The target is a DUF1871 domain-containing protein from Acinetobacter.

Target sequence: MNTEDKSDFFIHQLHEILLKDWDPKNIQKKPEFEDEYDSYIEDLLDIFAEENASQTQIVELLLYIEDTLSLKPNEKRAVSVADKIWQAFEEFIS

Starting antibody Fv, numbered sequentially along each chain: VH: EVQLQQSGPELVKPGASVKMSCKASGYTSTKYVMNWVKQSHGKSLEWIGRIYSNLGIIFYNQKFKGKATLTVDKSSRTAHMELRSLTSADSALYFCVRDDPRPFGLKEYWGQGTTVTVSS VL: DILLTQSPAILSVSPGERVSFSCRASQSIINYLHWYQQRTNGSPRLVIKYANQLASGIPSRFSGSGSGTDFTLSINSVESEDIADYYCQQSFSGPYTFGGGTKLEIK

A model of the two together, with the target as the first chain:
């Protein structure tokens, strides 16, 4: 798999995780909203661009966004989703 | 702490290419993200693209695809932008920009700018 | 592309006055709106990030508000060092875009 294909797959994985596993607005079955979380993909890439990127930073980001959206933060979901995002990142850099 | 030093002004002919540089200093230079911004006539600002060099991911403004190429040399901590097939519309001030990720980062660093002048 | 419309083009105020800058987006950008200051011959400098978060090193007389499509940058009591052009910028959807700017002048 070339570098461009690998990157596209990683971004696709992030999109799927945010929409299907995180989904704090409960919109995943409404196709007109499938891109609702796309802006947060770059927030994740910003974390991964740090030399000291960590899974904790992802948890903190997800909880921060939930609070910004005036939703009750869900720490258990944030930890579970952050783990999936981290696994996708580890596959990407392997 | 962080300084972005850009290469000097360029005076070039139409049809030529130019490659400018942006070097980060300080220990935060291990960040792998860089943006490039064009400022025309001292006012209009346009985002060109964002590069995540450690990830091999580049987002371009579609307007600048084919015009601009973004690269980073990690060993020298130098980001580059090449502009090709230059016309008078490309005459502008070009900035490199680096920011910290949210939720914690509220710092953003801009280079001093590289002036490109395209003349016959 | 998301269009950001800044108004007015020029604000002229006396020192100590409150001033507000307007930025309107062509579609909702939630809170992905950032404000920059650019002094004559200087590079842009981040003032407000994500609509209302004060950037590092920016005086507390600066504040931001708004969400969705309408955003405001305010300076509570203008000082001479605040003379500059002010730009809004969105990072909600690529390509990132900037407003046309508002020039702040002192009478």
């Amino acid at each position: 798999m070339n570098t461009e294909d690998k990157s596209d797959f990683f971004i696709h994985q992030l999109h799927e995780i945010l929409l299907k596993d995180w989904d704090p607005k409960n919109i995943q079955k409404k196709p007109e909203f499938e891109d609702e979380y796309d802006s947060y993909i770059e927030d994740l890439l910003d974390i991964f661009a740090e030399e000291n990127a960590s899974q904790t930073q992802i948890v903190e980001l997800l909880l921060y966004i939930e609070d910004t959206l005036s939703l009750k933060p869900n720490e258990k979901r944030a930890v579970s989703v952050a783990d999936k995002i981290w696994q996708a990142f580890e596959e990407f850099i392997s | 702490e962080v300084q972005l030093q850009q290469s000097g002004p360029e005076l070039v002919k139409p049809g030529a290419s130019v490659k400018m540089s942006c070097k980060a200093s300080g220990y935060t230079s291990t960040k792998y993200v860089m943006n490039w911004v064009k400022q025309s006539h001292g006012k209009s600002l346009e985002w060109i693209g964002r590069i995540y060099s450690n990830l091999g991911i580049i987002f371009y403004n579609q307007k600048f695809k084919g015009k601009a190429t973004l690269t980073v040399d990690k060993s020298s901590r130098t980001a580059h932008m090449e502009l090709r097939s230059l016309t008078s519309a490309d005459s502008a001030l070009y900035f490199c920009v680096r920011d910290d990720p949210r939720p914690f980062g509220l710092k953003e660093y801009w280079g001093q700018g590289t002036t490109v002048t395209v003349s016959s | 592309d998301i269009l950001l419309t800044q108004s007015p083009a020029i604000l002229s105020v006396s020192p100590g006055e409150r001033v507000s800058f307007s930025c309107r987006a062509s579609q909702s950008i939630i809170n992905y709106l950032h404000w920059y200051q650019q002094r004559t011959n200087g590079s842009p400098r981040l003032v407000i990030k994500y609509a209302n978060q004060l950037a590092s090193g920016i005086p507390s007389r600066f504040s931001g508000s708004g969400s969705g499509t309408d955003f405001t940058l305010s300076i509570n009591s203008v000082e001479s060092e605040d003379i500059a052009d002010y730009y809004c910028q969105q990072s909600f959807s690529g390509p990132y875009t900037f407003g046309g700017g508002t020039k702040l002048e002192i009478k």

All structures and effects described here are computed predictions, and none has been confirmed by experiment.

Step 1 is VH F59→I, in CDR-H2, where the phenylalanine lies against target I11, E42 and L45. The variant underperforms in silico, and its position on the target becomes uncertain. Isoleucine is still hydrophobic, but it probably cannot cover this patch as a broad ring does. The starting design remains the parent sequence.

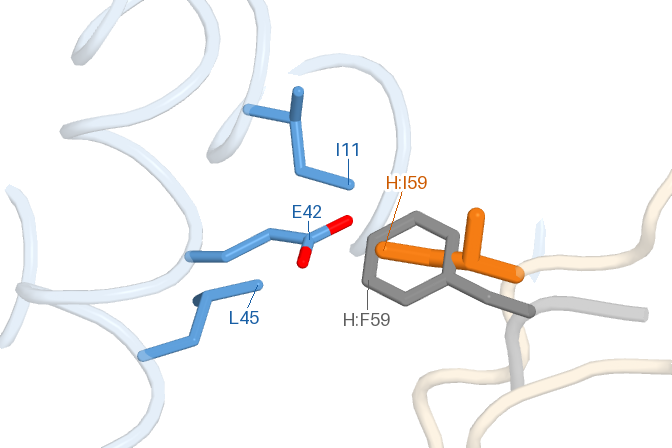
VH F59→I beside target I11, E42 and L45, with the old side chain gray, the new one orange and target residues blue. Dashes in these pictures mark polar contacts in a single prediction; the description keeps to bonds found in a majority of the models.

Step 2 makes VH Y32→F in CDR-H1. The tyrosine rests on target A49 and shares a backbone hydrogen bond with it. Predicted affinity is about unchanged. The phenylalanine holds no lasting contact, while nearby VH S29 and K31 engage target E51, so the loop seems able to compensate. The edit is not kept.

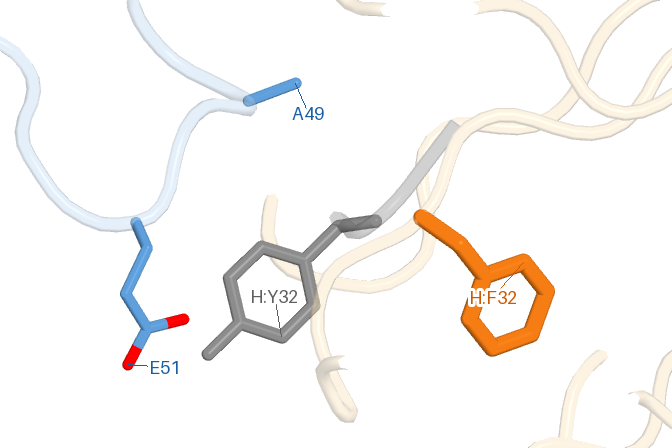
VH Y32→F with target A49 and E51.

In step 3 the edit is VH Y52→L. This CDR-H2 tyrosine touches target L45, D46 and A49 and hydrogen-bonds to D46. Predicted affinity falls sharply, and no reliable binding mode emerges. Leucine offers neither the ring nor the hydroxyl, and either loss could matter. The parent sequence stands.

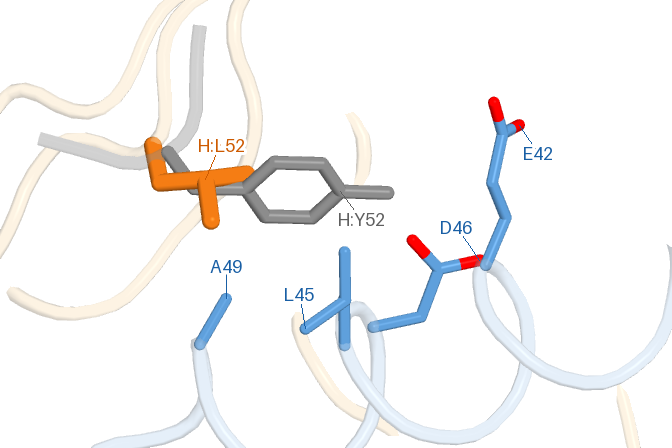
VH Y52→L, overlaid on the parent complex, with target E42, L45, D46 and A49.

Step 4 tries VH R102→K in CDR-H3, where arginine forms a salt bridge with target D43 and leans on Y64. The predicted effect is neutral. Lysine keeps the salt bridge and gives up Y64, which suggests that the contact with the ring adds little. Arginine stays.

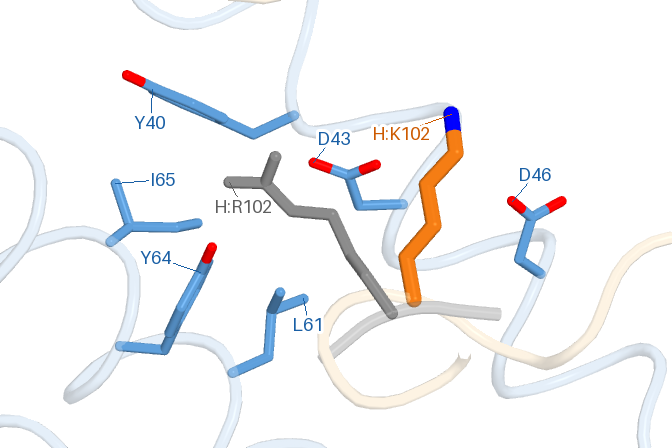
VH R102→K among target Y40, D43, D46, L61, Y64 and I65.

Step 5, VH L55→F, alters a CDR-H2 leucine nestled against target L45, F48 and F92. The edit is predicted to destabilize the complex and is dropped. The antibody docks differently, with the phenylalanine against target E60 and Y64 and a backbone hydrogen bond to E60. The ring may be too bulky for the original hydrophobic patch.

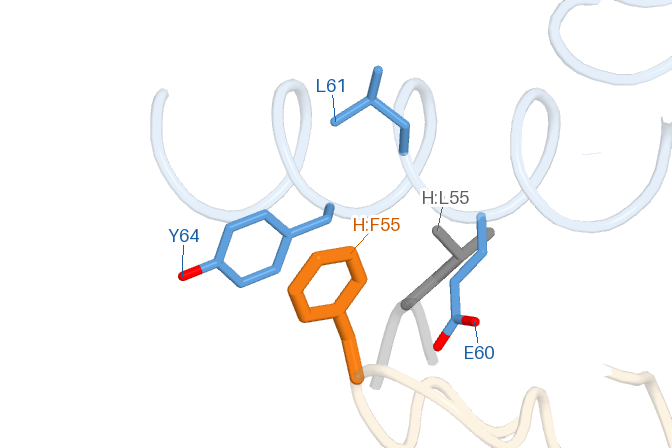
VH L55→F near target E60, L61 and Y64, with the parent overlaid on the variant complex.

Step 6 pairs VH R102→T with VH P103→T. The arginine contacts target D43 and Y64, and the proline also meets Y64. The pair underperforms badly in silico, leaving the docking unresolved, and is discarded. Losing proline may loosen CDR-H3, though the two effects cannot be separated.

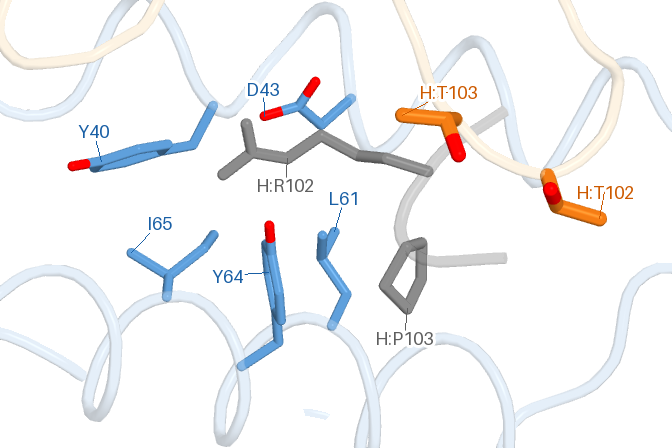
VH R102→T and P103→T, overlaid on the parent complex, with target Y40, D43, L61, Y64 and I65.

Step 7 makes VH R102→L alone, again replacing the partner of target D43 and Y64. Predicted affinity holds roughly steady. Leucine only grazes target E50 and Q57, while VH F104 takes over at Y64. The salt bridge from this position thus looks dispensable, which casts more suspicion on the proline edit in step 6. The parent sequence is unchanged.

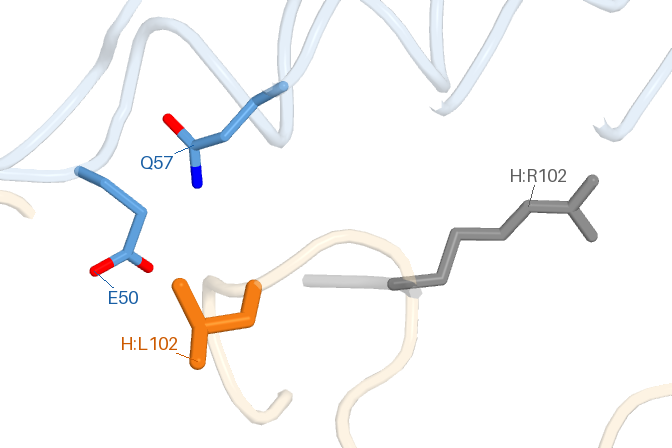
VH R102→L near target E50 and Q57, with the parent overlaid on the variant complex.

Step 8 combines VH Y32→F, L55→V and R102→Y. The old residues touch, respectively, target A49, the L45/F48/F92 patch, and D43 and Y64. The set is expected to reduce affinity greatly, and it yields no dependable placement. Y32→F was neutral alone, so the shorter valine or the new tyrosine is the likelier cause. None is retained.

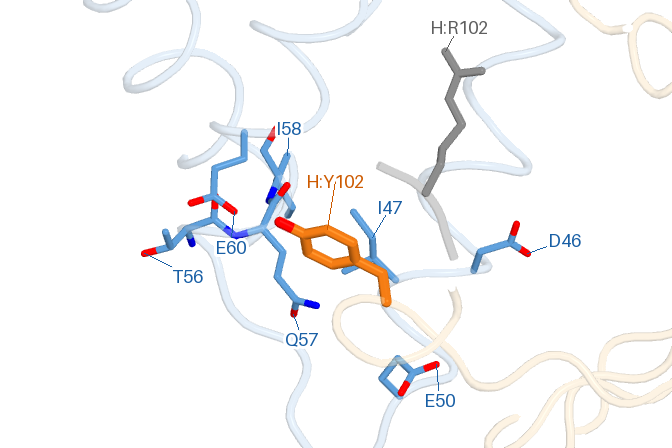
VH R102→Y, overlaid on the parent complex, with target D46, I47, E50, T56, Q57, I58 and E60.

Step 9 introduces VH T30→K and Y52→R. The CDR-H1 threonine touches target E51, and the tyrosine covers L45, D46 and A49. The predicted effect is strongly negative, with no trustworthy docking, and both edits are dropped. Positive charge might seem to suit an acidic target, but arginine is probably a poor replacement for a ring beside L45. The lysine's share is unknown.

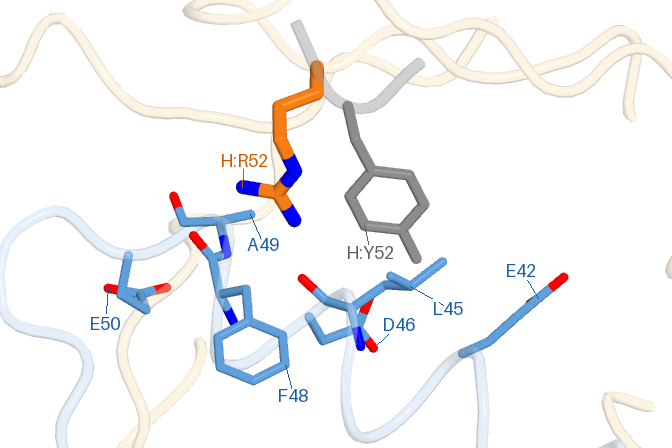
VH Y52→R, overlaid on the parent complex, with target E42, L45, D46, F48, A49 and E50.

Step 10 turns to CDR-L1 with VL Y32→R. The tyrosine sits against target S39 and Y40 and hydrogen-bonds to D43. This variant outperforms its parent in silico. Arginine still touches Y40 and now forms a salt bridge with D43, while VH R102 lets go of D43 and Y64, and VH F104 settles on Y64. The acid is apparently better served from VL. This becomes the parent sequence.

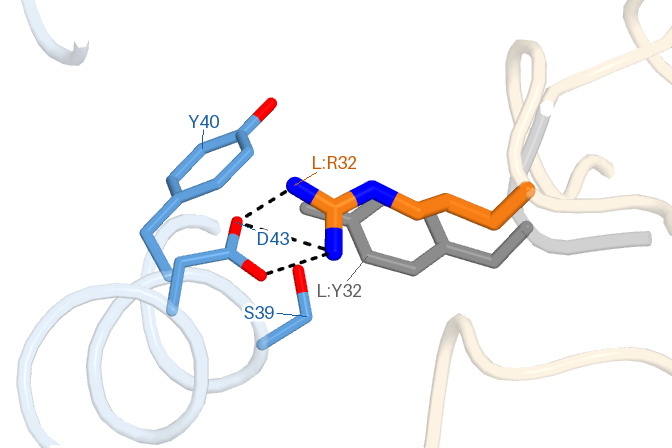
VL Y32→R with target S39, Y40 and D43.

Step 11 joins VH I57→T, in CDR-H2, with VL F92→I, in CDR-L3. The isoleucine contacts target S7, I11 and L45, whereas the phenylalanine just brushes S39. Predicted affinity drops steeply, and the arrangement of the complex is left in doubt. A smaller, polar threonine plausibly weakens the hydrophobic contact, although neither edit is tested alone. Both are set aside.

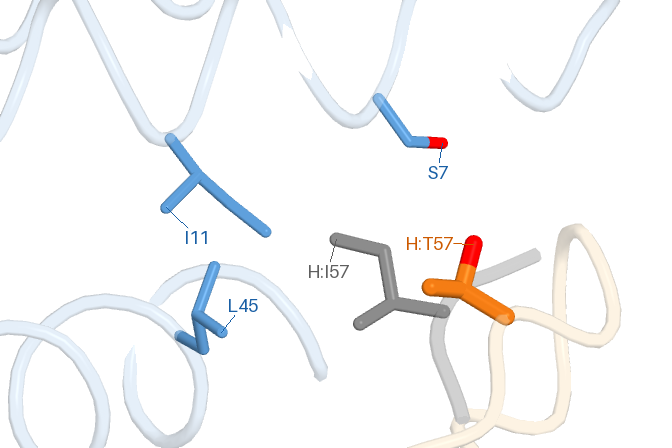
VH I57→T, overlaid on the parent complex, with target S7, I11 and L45.

Step 12 makes VH L55→N, F59→L and P103→L. The leucine meets target L45, F48 and F92, the phenylalanine meets I11, E42 and L45, and the proline now has no stable partner. The trio is predicted to destabilize the complex severely, and no clear binding mode is found. An amide on a hydrophobic patch, a lost ring and a more flexible loop could each contribute. The parent sequence stays.

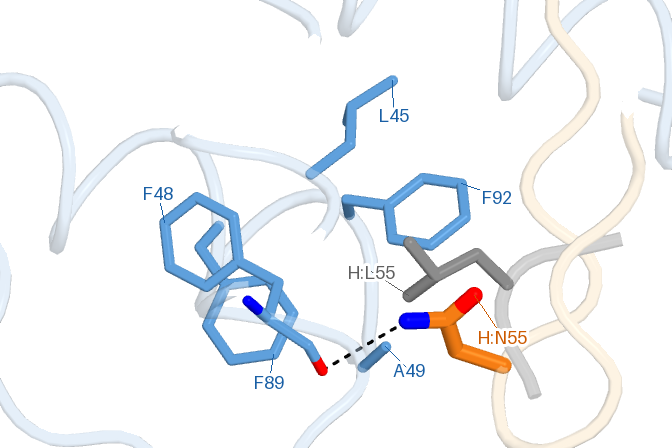
VH L55→N with target L45, F48, A49, F89 and F92.

Step 13 edits CDR-H2 with VH L55→F, G56→L and F59→H. The leucine and phenylalanine lie on either side of target L45, and the glycine skims S7. The variant underperforms by a wide margin in silico and cannot be placed reliably. L55→F was already unfavorable alone, and replacing the glycine may also strain the turn. These edits are discarded.

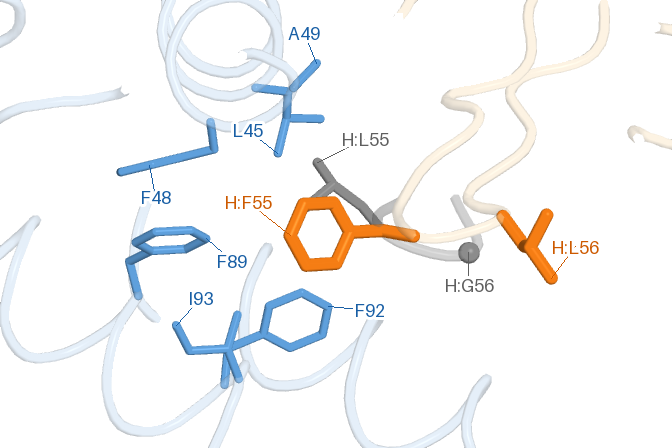
VH L55→F and G56→L, overlaid on the parent complex, with target L45, F48, A49, F89, F92 and I93.

Step 14 brings VH K31→A, D99→R and R102→K. The CDR-H1 lysine lightly touches target A49 and E50, and the arginine grazes E50. The CDR-H3 aspartate has no persistent contact, though in the starting design it lay close to the like-charged target D46. Predicted affinity rises substantially. VH R99 forms salt bridges with target E42 and D46, while the alanine and new lysine stay marginal. VH R50 and Y52 lose their bonds to D46, and VH L55 and I57 gain contact with target A49 and F10, respectively. The charge reversal is the most plausible cause, although it is not isolated. All three edits enter the parent sequence.

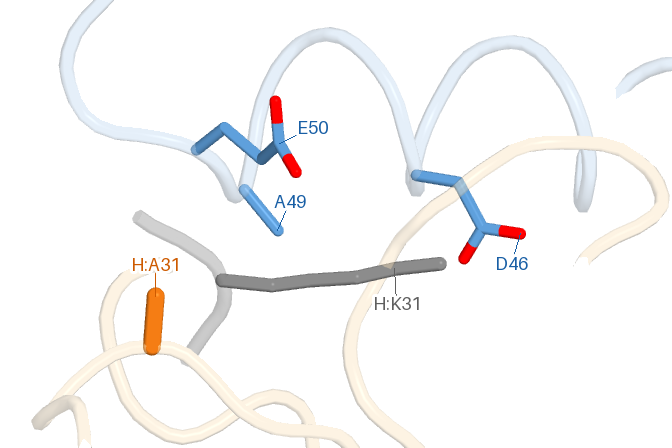
VH K31→A with target D46, A49 and E50.

Step 15 is VH Y52→F, at a tyrosine that now rests on target L45 without its earlier hydrogen bonds. The predicted effect is large and negative. Phenylalanine still touches L45, VH R50 and VL Y96 gain contacts with target E42, and VH P101 loses E50. These small shifts do not explain so large a loss. Tyrosine is retained.

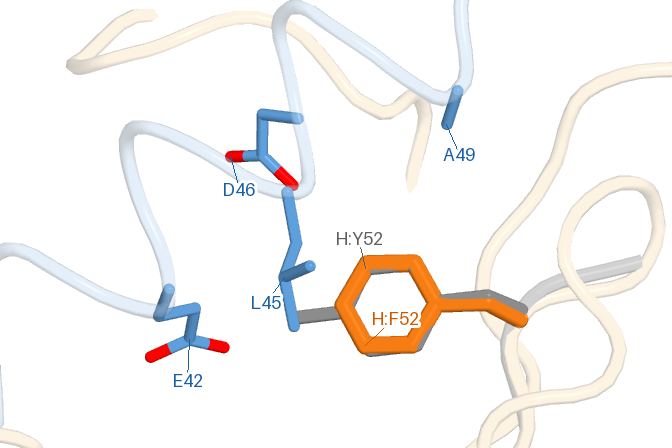
VH Y52→F with target E42, L45, D46 and A49.

Step 16 tests VH L55→V, G56→A and R99→I. The leucine contacts target L45, F48, A49 and F92, the glycine skims S7, and the arginine bridges E42 and D46. The combination is expected to reduce affinity sharply, and its docking is uncertain. Isoleucine cannot pair with the acids and valine has less reach, so several losses may add up. Nothing is carried forward.

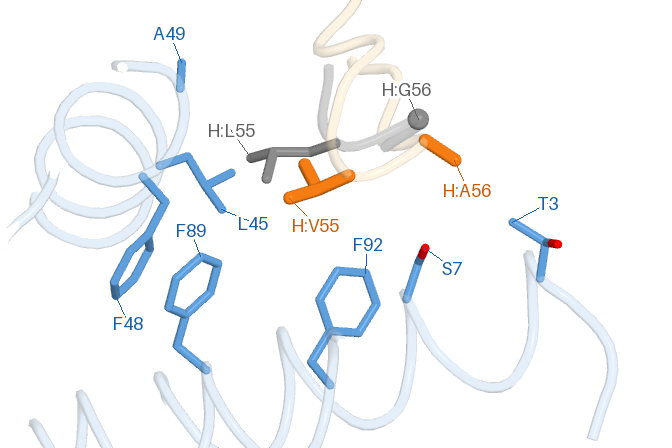
VH L55→V and G56→A with target T3, S7, L45, F48, A49, F89 and F92.

Step 17 makes VL F92→Y and G94→D in CDR-L3. The phenylalanine brushes target E36 and S39, and the glycine has no regular partner. The pair is predicted to stabilize the complex and is kept. Tyrosine sits more firmly against S39, the aspartate stays clear of the target, and VH N54 loses a hydrogen bond to the target A49 backbone. Tyrosine may suit this polar edge better, but the contacts do not settle which edit helps.

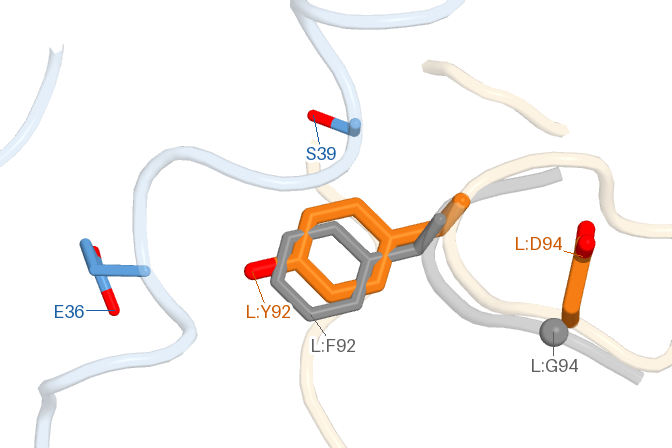
VL F92→Y and G94→D with target E36 and S39.

The best design overall carries VH K31→A, D99→R and R102→K with VL Y32→R, F92→Y and G94→D. It far outperforms the starting design in silico, and its interface is predicted with confidence.

Final sequence: VH: EVQLQQSGPELVKPGASVKMSCKASGYTSTAYVMNWVKQSHGKSLEWIGRIYSNLGIIFYNQKFKGKATLTVDKSSRTAHMELRSLTSADSALYFCVRRDPKPFGLKEYWGQGTTVTVSS VL: DILLTQSPAILSVSPGERVSFSCRASQSIINRLHWYQQRTNGSPRLVIKYANQLASGIPSRFSGSGSGTDFTLSINSVESEDIADYYCQQSYSDPYTFGGGTKLEIK

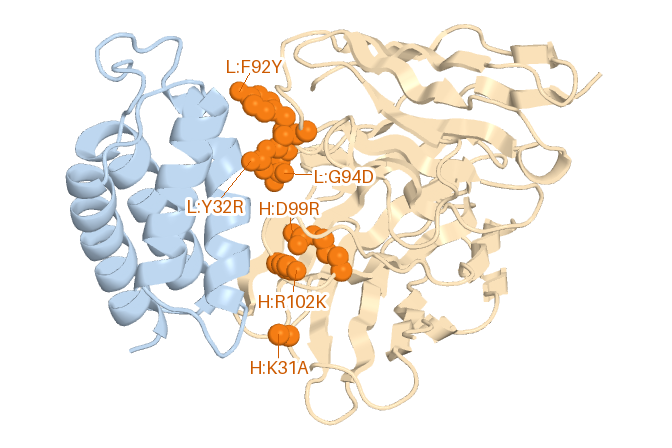
The final complex, with the target pale blue, the antibody pale orange and the side chains that differ from the start as orange spheres.

The predictions favor a binder that covers the target's hydrophobic helical surface and places positive charge at the neighboring acids. CDR-H2 covers target F10, I11, L45, F48 and F92, and does best with tyrosine at VH 52, leucine at 55, isoleucine at 57 and phenylalanine at 59. The evidence is direct for VH 52, 55 and 59, while 57 is changed only alongside another edit.

Among the acids, the predictions favor arginine at VL 32 for target D43 and, from a combined step, arginine at VH 99 for E42 and D46. VH P101, P103 and F104 add nonpolar contact around target A49, I47, L61 and Y64. At the edge, VL Y92 rests on target S39, and VL Y96 hydrogen-bonds to E42. VH 102 is more tolerant, accepting lysine or leucine with little predicted change.

The changes to avoid are resizing the CDR-H2 hydrophobic side chains or making them polar, and replacing VH Y52, even with phenylalanine. An acid facing target D46 also looks unfavorable, and VH G56 and P103 are safest left alone, although they are altered only in combinations.